# Fitting a nanobody to a helical face of chorismate mutase

A surface that mixes oily and charged side chains poses a chemical problem: a binder must cover the hydrocarbon without stranding polar groups away from water. Here that surface is a mostly helical site on chorismate mutase from Streptomycetaceae, and the binder is a 119-residue nanobody. All structures and binding outcomes here are computer predictions, not measurements.

Target sequence: MTAVTDTDITARYEHIAELDRSIIGLVRERSRALGDLGPLRRAAGLSQGDLARENEMLLRYHSAFGQRGTALGLLLLELARTTPSAR

Starting nanobody: QVQLVESGGGLVQAGGSLRLSCAASGSIFSRSVLGWYRQAPGKQRELVAAIFVANVTKYADSVKGRFTISRDNAKNTVYLQMNSLKPGDTAVYYCNLQDVTLGEYREYWGQGTQVTVSS

Predicted structure:
Amino acid sequence: MTAVTDTDITARYEHIAELDRSIIGLVRERSRALGDLGPLRRAAGLSQGDLARENEMLLRYHSAFGQRGTALGLLLLELARTTPSAR
Amino acid sequence: QVQLVESGGGLVQAGGSLRLSCAASGSIFSRSVLGWYRQAPGKQRELVAAIFVANVTKYADSVKGRFTISRDNAKNTVYLQMNSLKPGDTAVYYCNLQDVTLGEYREYWGQGTQVTVSS
């Protein structure tokens, strides 16, 4: 008999936690990348937060997950605005 | 090529309301950012309101709670409902469409419509 054990379930939750850590890391990296662009765009005479670029970002998440993807994209943009700079 | 035509401007007393409309030609309306900008004499053009895909909206702080942007994709038309108007809202209002297609940024402007708010 090959039954599902507590060890098997624990290992699956550990894998999910690993995925969560990776997602968090990518969100932080995304936020830093956006923060680095702000000063460059202002120096070039472009508006801060380029509306069309933001819309394109939202479209990517919307295309992947529909309405919930749009909500995720909005949270990612919000996090980028409020995330402290790297130390 | 996109053409934008504004309407609905005019003279109104302080505290009054106006609704601006902007009709767009072309097939990219529903995926584009639509916005309203304004320019008062001697001042820089400023964003008033923008509407993104899935009807996400942004507003200038000076108009929050008073102005509402909306759009009708079936009519290729964007609206700006302006309530509780103040003399400081006096400006030429411009419709704007912004799009990124194949990585290329494009921006289109209407000719503008005058809004005058008397005290």

Numbering is sequential along each chain, without an antibody scheme. Every change is made in the binder, whose variable loops are CDR1, CDR2 and CDR3. Each design is built on and compared with the incumbent, the best design so far.

## The loops along the target's helices

Q: Binder Ser32 in CDR1 grazes target Asn55, while Phe52 in CDR2 packs against target Leu51, Glu54, Asn55 and Leu58. Would p.Ser32Arg with p.Phe52Val hurt binding?

A: Yes, it's predicted to hurt, and the incumbent stays. No reliable pose emerges. Valine may cover too little of the ring's former patch, though the arginine could also be responsible.

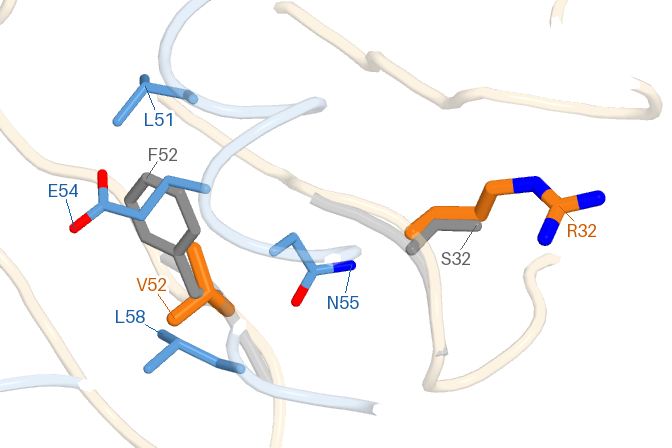
Close-up of p.Phe52Val and p.Ser32Arg by target Leu51, Glu54, Asn55 and Leu58, with old side chains gray, new ones orange and target residues blue. In every panel, a dashed line is a polar contact in that particular model; the text goes by what most predictions agree on, which may be fewer bonds.

Q: Binder Lys58 in CDR2 forms a salt bridge with target Glu54, and Val100 in CDR3 rests on target Ala52, Arg53 and Glu56. What would you expect p.Lys58Arg and p.Val100Ile to do to binding?

A: Probably nothing, by prediction, so neither is kept. Arginine preserves the bridge but nears the like charge of target Arg81, and isoleucine touches the same residues as valine.

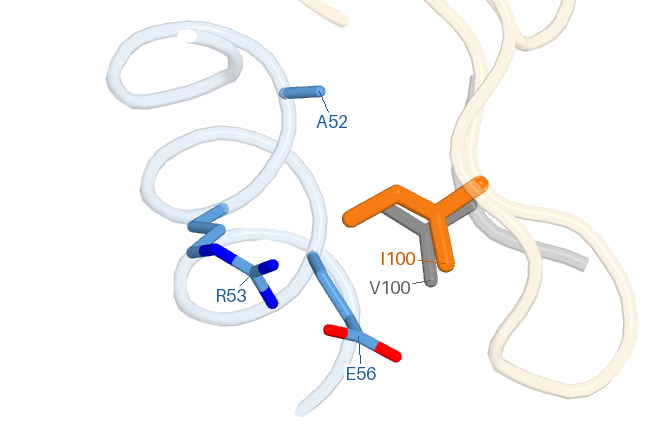
Position of p.Val100Ile beside target Ala52, Arg53 and Glu56.

Q: In CDR2, binder Ala54 lies against target Thr70 and Val56 against target Leu74. How does predicted affinity respond to p.Ala54Val and p.Val56Ile?

A: Predicted affinity falls, and the incumbent stands. The binder cannot be placed with confidence, so contacts offer no explanation. These beta-branched side chains may sit awkwardly together in the loop.

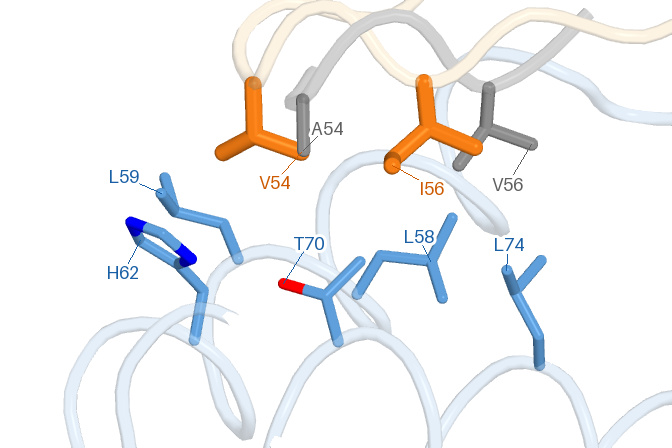
Changes p.Val56Ile and p.Ala54Val with target Leu58, Leu59, His62, Thr70 and Leu74.

Q: Binder Phe52 covers target Leu51, Glu54, Asn55 and Leu58, and Val100 meets target Ala52, Arg53 and Glu56. Would p.Phe52Tyr with p.Val100Lys be expected to raise or lower binding?

A: Raise it, most likely, making this the incumbent. Tyrosine retains most of the ring's packing and hydrogen-bonds to target Glu54, while lysine forms a salt bridge with target Glu56. The pose shifts, costing binder Arg31 its backbone bond to target Asn55. Giving each glutamate a polar partner plausibly explains the gain, but the credit cannot be divided.

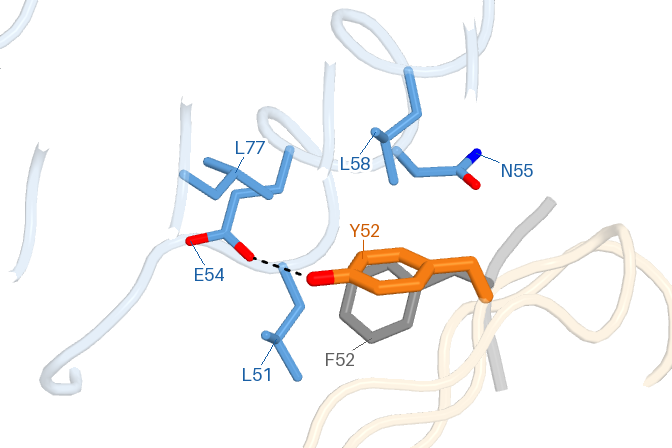
View of p.Phe52Tyr among target Leu51, Glu54, Asn55, Leu58 and Leu77.

## The patch around target Leu51 and Glu56

Q: Binder Gly35 in CDR1 just reaches target Leu51. Tyr105 in CDR3 packs against target Ala52, Arg53 and Glu56, hydrogen-bonding to that glutamate. Would p.Gly35Thr and p.Tyr105Ile hurt binding?

A: Yes, the prediction is for weaker binding, and both are dropped. Threonine adds little contact, and isoleucine touches target Gly49, Ala52 and Arg53 but misses Glu56. The pose moves, and binder Lys58 loses target Glu54. Both glutamates thus lose a partner, a likely cost.

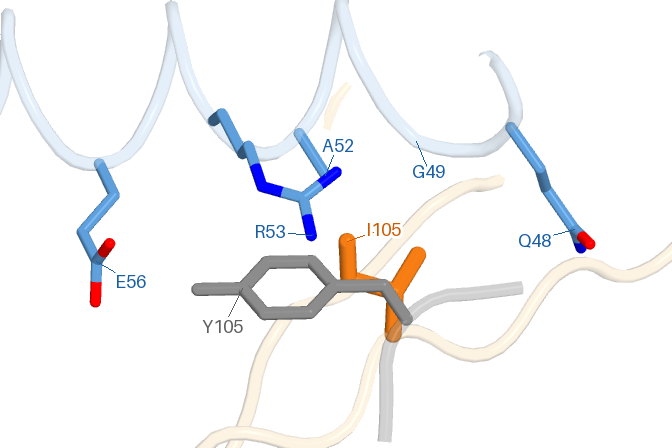
Site of p.Tyr105Ile near target Gln48, Gly49, Ala52, Arg53 and Glu56.

Q: With binder Gly35 again skimming target Leu51 and Tyr105 bonded to target Glu56, what would you expect from p.Gly35Val and p.Tyr105Met?

A: Probably weaker binding in the model, so the incumbent remains. Valine does pack against target Leu51, but methionine reaches only target Gly49 and Ala52. The pose shifts and the binder Lys58 bridge breaks again. The added hydrophobic contact apparently cannot repay the lost polar ones.

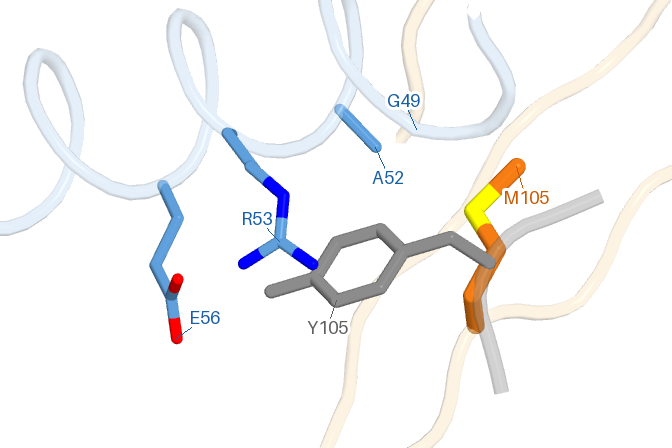
Close-up of p.Tyr105Met with target Gly49, Ala52, Arg53 and Glu56.

Q: Binder Tyr52 hydrogen-bonds to target Glu54, and Tyr105 to target Glu56. What happens to predicted affinity with p.Tyr52Trp and p.Tyr105Trp?

A: Predicted affinity falls sharply, and the design is discarded. No dependable pose is found. Tryptophan is bulkier and lacks the hydroxyl, so either position could lose its fit.

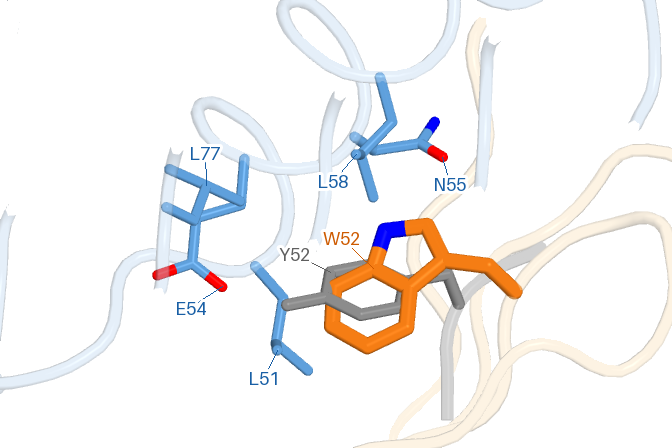
Change p.Tyr52Trp beside target Leu51, Glu54, Asn55, Leu58 and Leu77.

## The rim and the area around target Asn55

Q: Binder Val56 touches target Thr70 and Leu74, and Glu107 in CDR3 hydrogen-bonds to target Ser47. Should p.Val56Ala with p.Glu107Asp raise or lower predicted binding?

A: Raise it, most likely, and both changes carry forward. Alanine still touches target Leu74. Aspartate packs against target Gln48 and bonds to the Gly49 backbone, while binder Gln98 gains a bond to the backbone of target Asp50. Binder Asp61 loses a salt bridge to target Arg81, but nearby like-charge pairings also disappear. The shorter acid may seat CDR3 more snugly, although alanine could contribute.

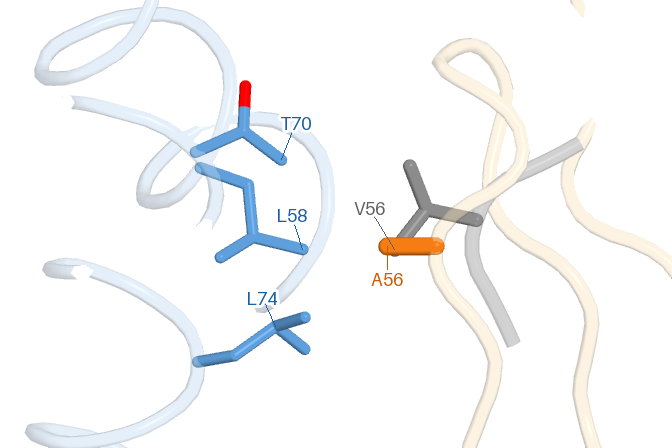
View of p.Val56Ala near target Leu58, Thr70 and Leu74.

Q: Binder Val33 in CDR1 contacts target Leu51 and Asn55. Val53 in CDR2 packs against that asparagine, with a backbone hydrogen bond to it. Would p.Val33Asn and p.Val53Gln hurt binding?

A: No, likely no real effect is the prediction, and the incumbent stays. Asparagine keeps the same neighbours, and glutamine hydrogen-bonds to target Asn55. Binder Tyr52 gains contact with target Leu51 while framework Tyr37 and Leu47 lose it, so gains and losses may cancel.

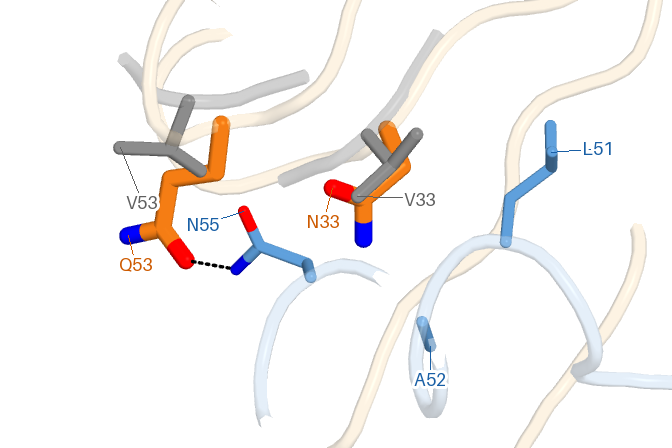
Changes p.Val33Asn and p.Val53Gln by target Leu51, Ala52 and Asn55.

## Around target Glu54 and Glu56

Q: Binder Tyr52 lies over target Glu54, Asn55 and Leu58, and Tyr105 over target Gly49, Ala52, Arg53 and Glu56. What would you expect p.Tyr52Lys and p.Tyr105Asn to do?

A: Probably weaken binding greatly, according to the prediction, so neither survives. The model settles on no credible pose. Both replacements could in principle bond to a glutamate, but neither offers a ring's broad packing surface.

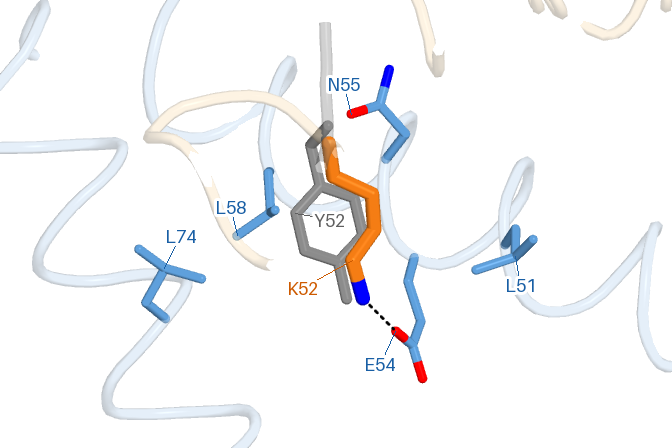
Position of p.Tyr52Lys among target Leu51, Glu54, Asn55, Leu58 and Leu74.

Q: In CDR3, binder Asp99 brushes target Ala52, while Tyr105 spans target Gly49, Ala52, Arg53 and Glu56. How does predicted affinity change with p.Asp99Leu and p.Tyr105His?

A: Predicted affinity drops steeply, leaving the incumbent in place. Leucine finds no lasting contact, and histidine only grazes target Ala52. Binder Gln98 and Asp107 also lose contacts with target Gln48 through Asp50, suggesting that CDR3 loosens as a unit.

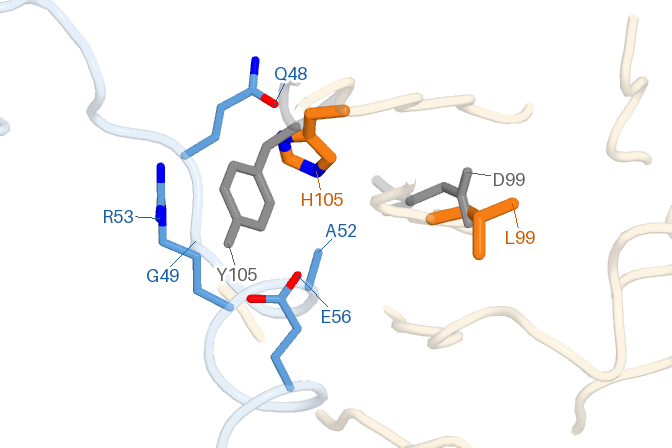
Close-up of p.Tyr105His and p.Asp99Leu with target Gln48, Gly49, Ala52, Arg53 and Glu56.

Q: Binder Tyr52 and Lys58 both engage target Glu54, through a hydrogen bond and a salt bridge respectively. Would p.Tyr52Leu with p.Lys58Ala be expected to raise or lower binding?

A: Lower it, most likely by a wide margin, and both are rejected. Leucine packs only against target Leu58, and alanine scarcely reaches target Arg81. Target Glu54 loses both partners, which extra packing by binder Val53 apparently cannot offset.

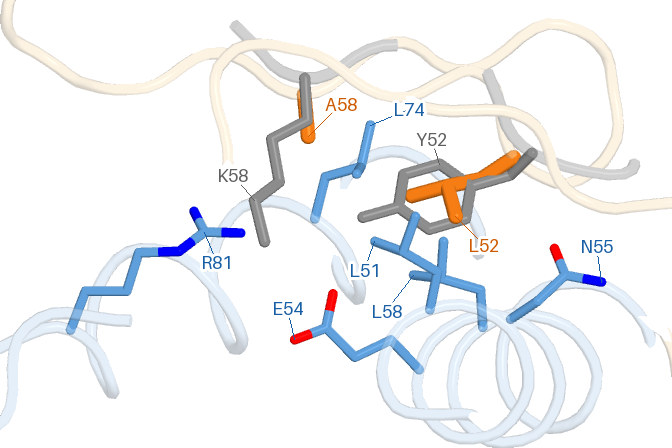
Changes p.Tyr52Leu and p.Lys58Ala near target Leu51, Glu54, Asn55, Leu58, Leu74 and Arg81.

Q: Binder Tyr52 and Tyr105 supply both packing and hydrogen bonds at target Glu54 and Glu56, respectively. Would p.Tyr52Arg and p.Tyr105Phe hurt binding?

A: Yes, they're predicted to hurt badly, and the incumbent holds. Arginine bridges to target Glu54 and touches Leu58 but abandons Asn55. Phenylalanine keeps most of the packing without the hydrogen bond, and binder Gln98 and Asp107 lose bonds to the target backbone. Each replacement seems to do only part of tyrosine's job.

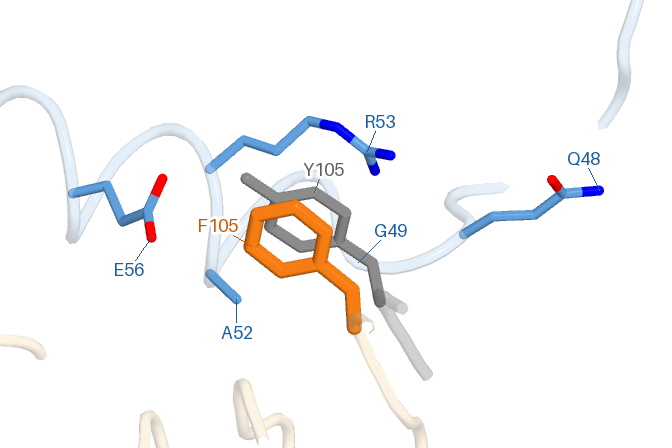
View of p.Tyr105Phe beside target Gln48, Gly49, Ala52, Arg53 and Glu56.

## CDR2 and the neighbouring helical surface

Q: Binder Ala56 touches target Leu74, while Asp107 packs against target Gln48 and bonds to the Gly49 backbone. What would you expect p.Ala56Met and p.Asp107Leu to do to binding?

A: Probably weaken it, in the model, so neither is adopted. Methionine extends to target Thr70 as well as Leu74. Leucine touches target Ser47 and Gly49, but its side chain cannot hydrogen-bond, and binder Tyr105 slips off target Gly49. Losing the polar anchor may outweigh the extra packing.

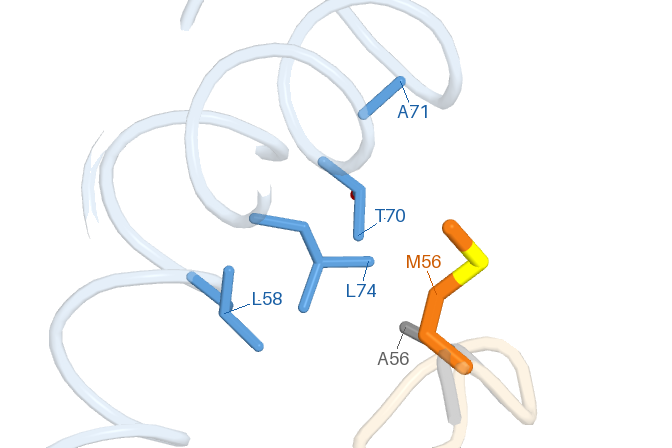
Site of p.Ala56Met with target Leu58, Thr70, Ala71 and Leu74.

Q: Binder Tyr52 bonds to target Glu54 and packs against Asn55 and Leu58, while Ala56 meets target Leu74. What do p.Tyr52Trp and p.Ala56Ser do to predicted affinity?

A: Predicted affinity falls a long way, and the incumbent is retained. Serine still touches target Leu74. Tryptophan packs broadly, reaching that leucine too, but bonds to the backbone of target Leu51 instead of to Glu54. Binder Val53 lets go of target Asn55, so the larger ring may be displacing the loop.

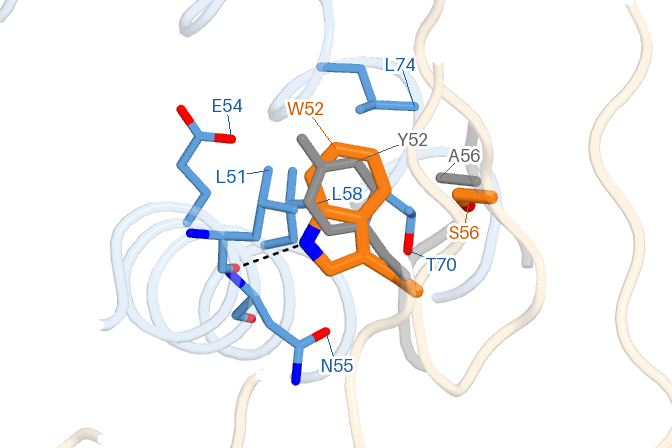
Close-up of p.Tyr52Trp and p.Ala56Ser among target Leu51, Glu54, Asn55, Leu58, Thr70 and Leu74.

Q: Binder Tyr52 hydrogen-bonds to target Glu54, and Ala54 lightly touches target Thr70. Should p.Tyr52His with p.Ala54Asp raise or lower predicted binding?

A: Lower it, most likely, so both are set aside. Histidine keeps the packing but bonds to target Asn55 instead of Glu54, and aspartate bonds to target Thr70. Binder Val53 again loses target Asn55. The new hydrogen bonds appear to be worth less than those surrendered.

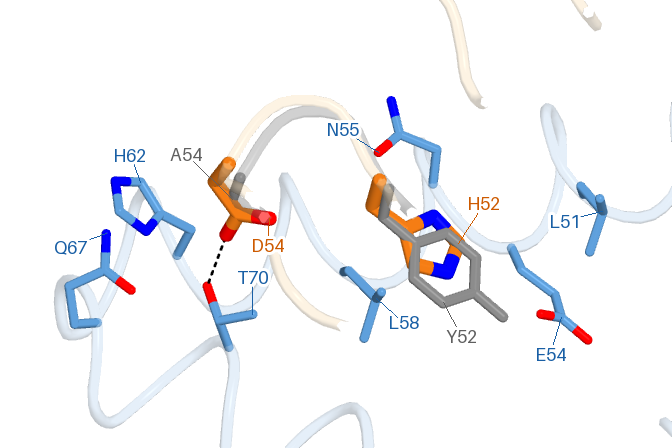
Changes p.Tyr52His and p.Ala54Asp near target Leu51, Glu54, Asn55, Leu58, His62, Gln67 and Thr70.

Q: Binder Val53 holds target Asn55 through packing and a backbone bond, and Ala54 skims target Thr70. Would p.Val53Thr and p.Ala54Leu hurt binding?

A: No, they're actually predicted to help, and this becomes the incumbent. Threonine, shaped much like valine, keeps those contacts and adds a side-chain hydrogen bond to target Asn55. Leucine reaches target Leu59 and His62, covering surface that alanine missed. Binder Asp61 also regains its bridge to target Arg81, though Lys64 nears that like charge. Either change could drive the gain.

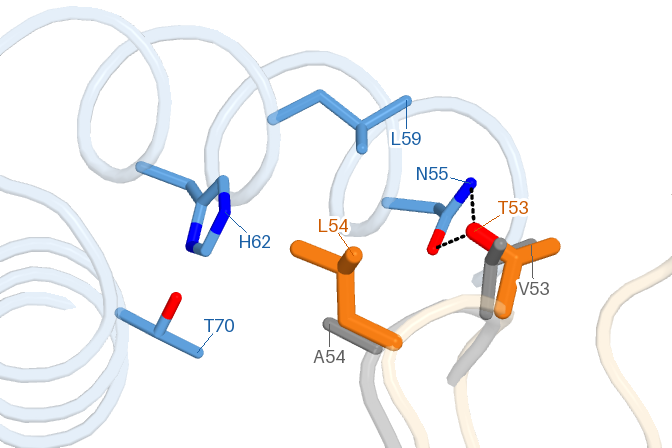
View of p.Val53Thr and p.Ala54Leu with target Asn55, Leu59, His62 and Thr70.

## Beside target Leu51

Q: Binder Gly35 hardly touches target Leu51, and Thr53 bonds to target Asn55 through both backbone and side chain. What would you expect from p.Gly35Tyr and p.Thr53Val?

A: Probably much weaker binding, the model suggests, and the incumbent stays. No trustworthy pose results. Valine removes a hydroxyl, but earlier incumbents accommodated it, so crowding by a large ring in place of glycine is the likelier cause.

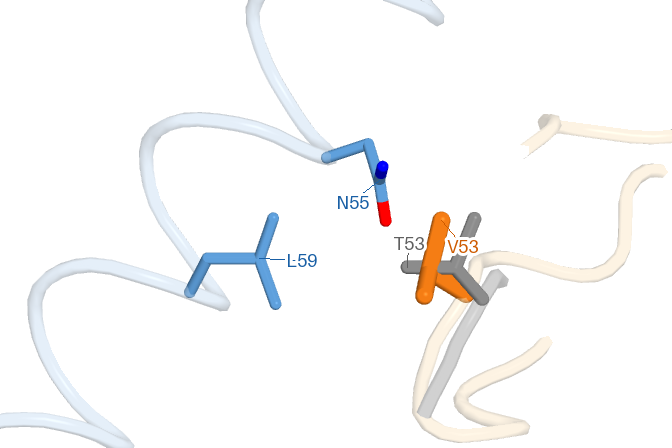
Position of p.Thr53Val beside target Asn55 and Leu59.

Q: Binder Ala50 in CDR2 packs against target Leu51, and Lys100 forms a salt bridge with target Glu56. How does predicted affinity respond to p.Ala50Ile and p.Lys100Arg?

A: Predicted affinity falls heavily, and neither is kept. Isoleucine touches target Leu51, but binder Tyr37 and Leu47 no longer do, and Asp61 loses its bridge to target Arg81. Arginine retains target Glu56 yet presses against the like-charged Arg53. Crowding and repulsion may both contribute.

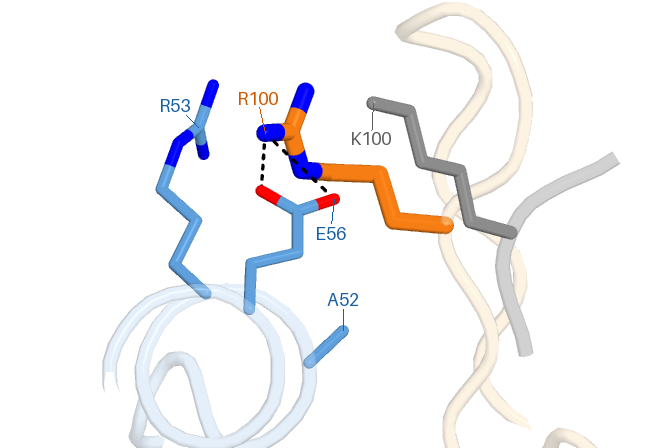
Close-up of p.Lys100Arg with target Ala52, Arg53 and Glu56.

## What the target wants from a binder

The best design overall carries p.Phe52Tyr, p.Val53Thr, p.Ala54Leu, p.Val56Ala, p.Val100Lys and p.Glu107Asp. It is predicted to bind far better than the starting nanobody, with moderate confidence in the modelled interface.

Final nanobody: QVQLVESGGGLVQAGGSLRLSCAASGSIFSRSVLGWYRQAPGKQRELVAAIYTLNATKYADSVKGRFTISRDNAKNTVYLQMNSLKPGDTAVYYCNLQDKTLGEYRDYWGQGTQVTVSS

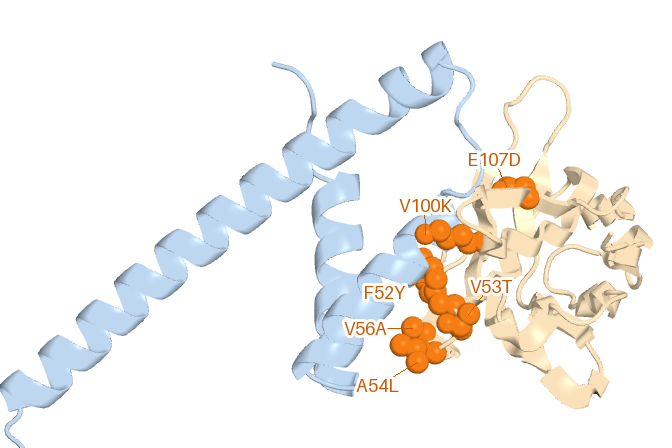
The whole final complex, with the target pale blue, the binder pale orange and side chains that differ from the start as orange spheres.

Because changes come in pairs, preferences at single positions are inferences. The predictions favor giving target Glu54 and Glu56 each a tyrosine and a lysine: binder Tyr52 and Lys58 for the former, Tyr105 and Lys100 for the latter. The rings pack and hydrogen-bond while the lysines complement the charge. Arginine appears tolerable at binder position 58.

Around this core, they favor a small hydroxyl side chain at binder position 53 for target Asn55, leucine at 54 for target Leu59 and His62, and alanine at 56 against target Leu74. Binder Gln98 and the short Asp107 hold the target backbone from Gln48 to Ala52. Target Leu51 sits among binder Val33, Tyr37, Leu47 and Ala50.

The predictions argue against replacing either of those glutamate-binding tyrosines, enlarging binder Gly35 or Ala50, bringing arginine close to target Arg53, or trading hydrogen bonds and salt bridges for hydrophobic bulk.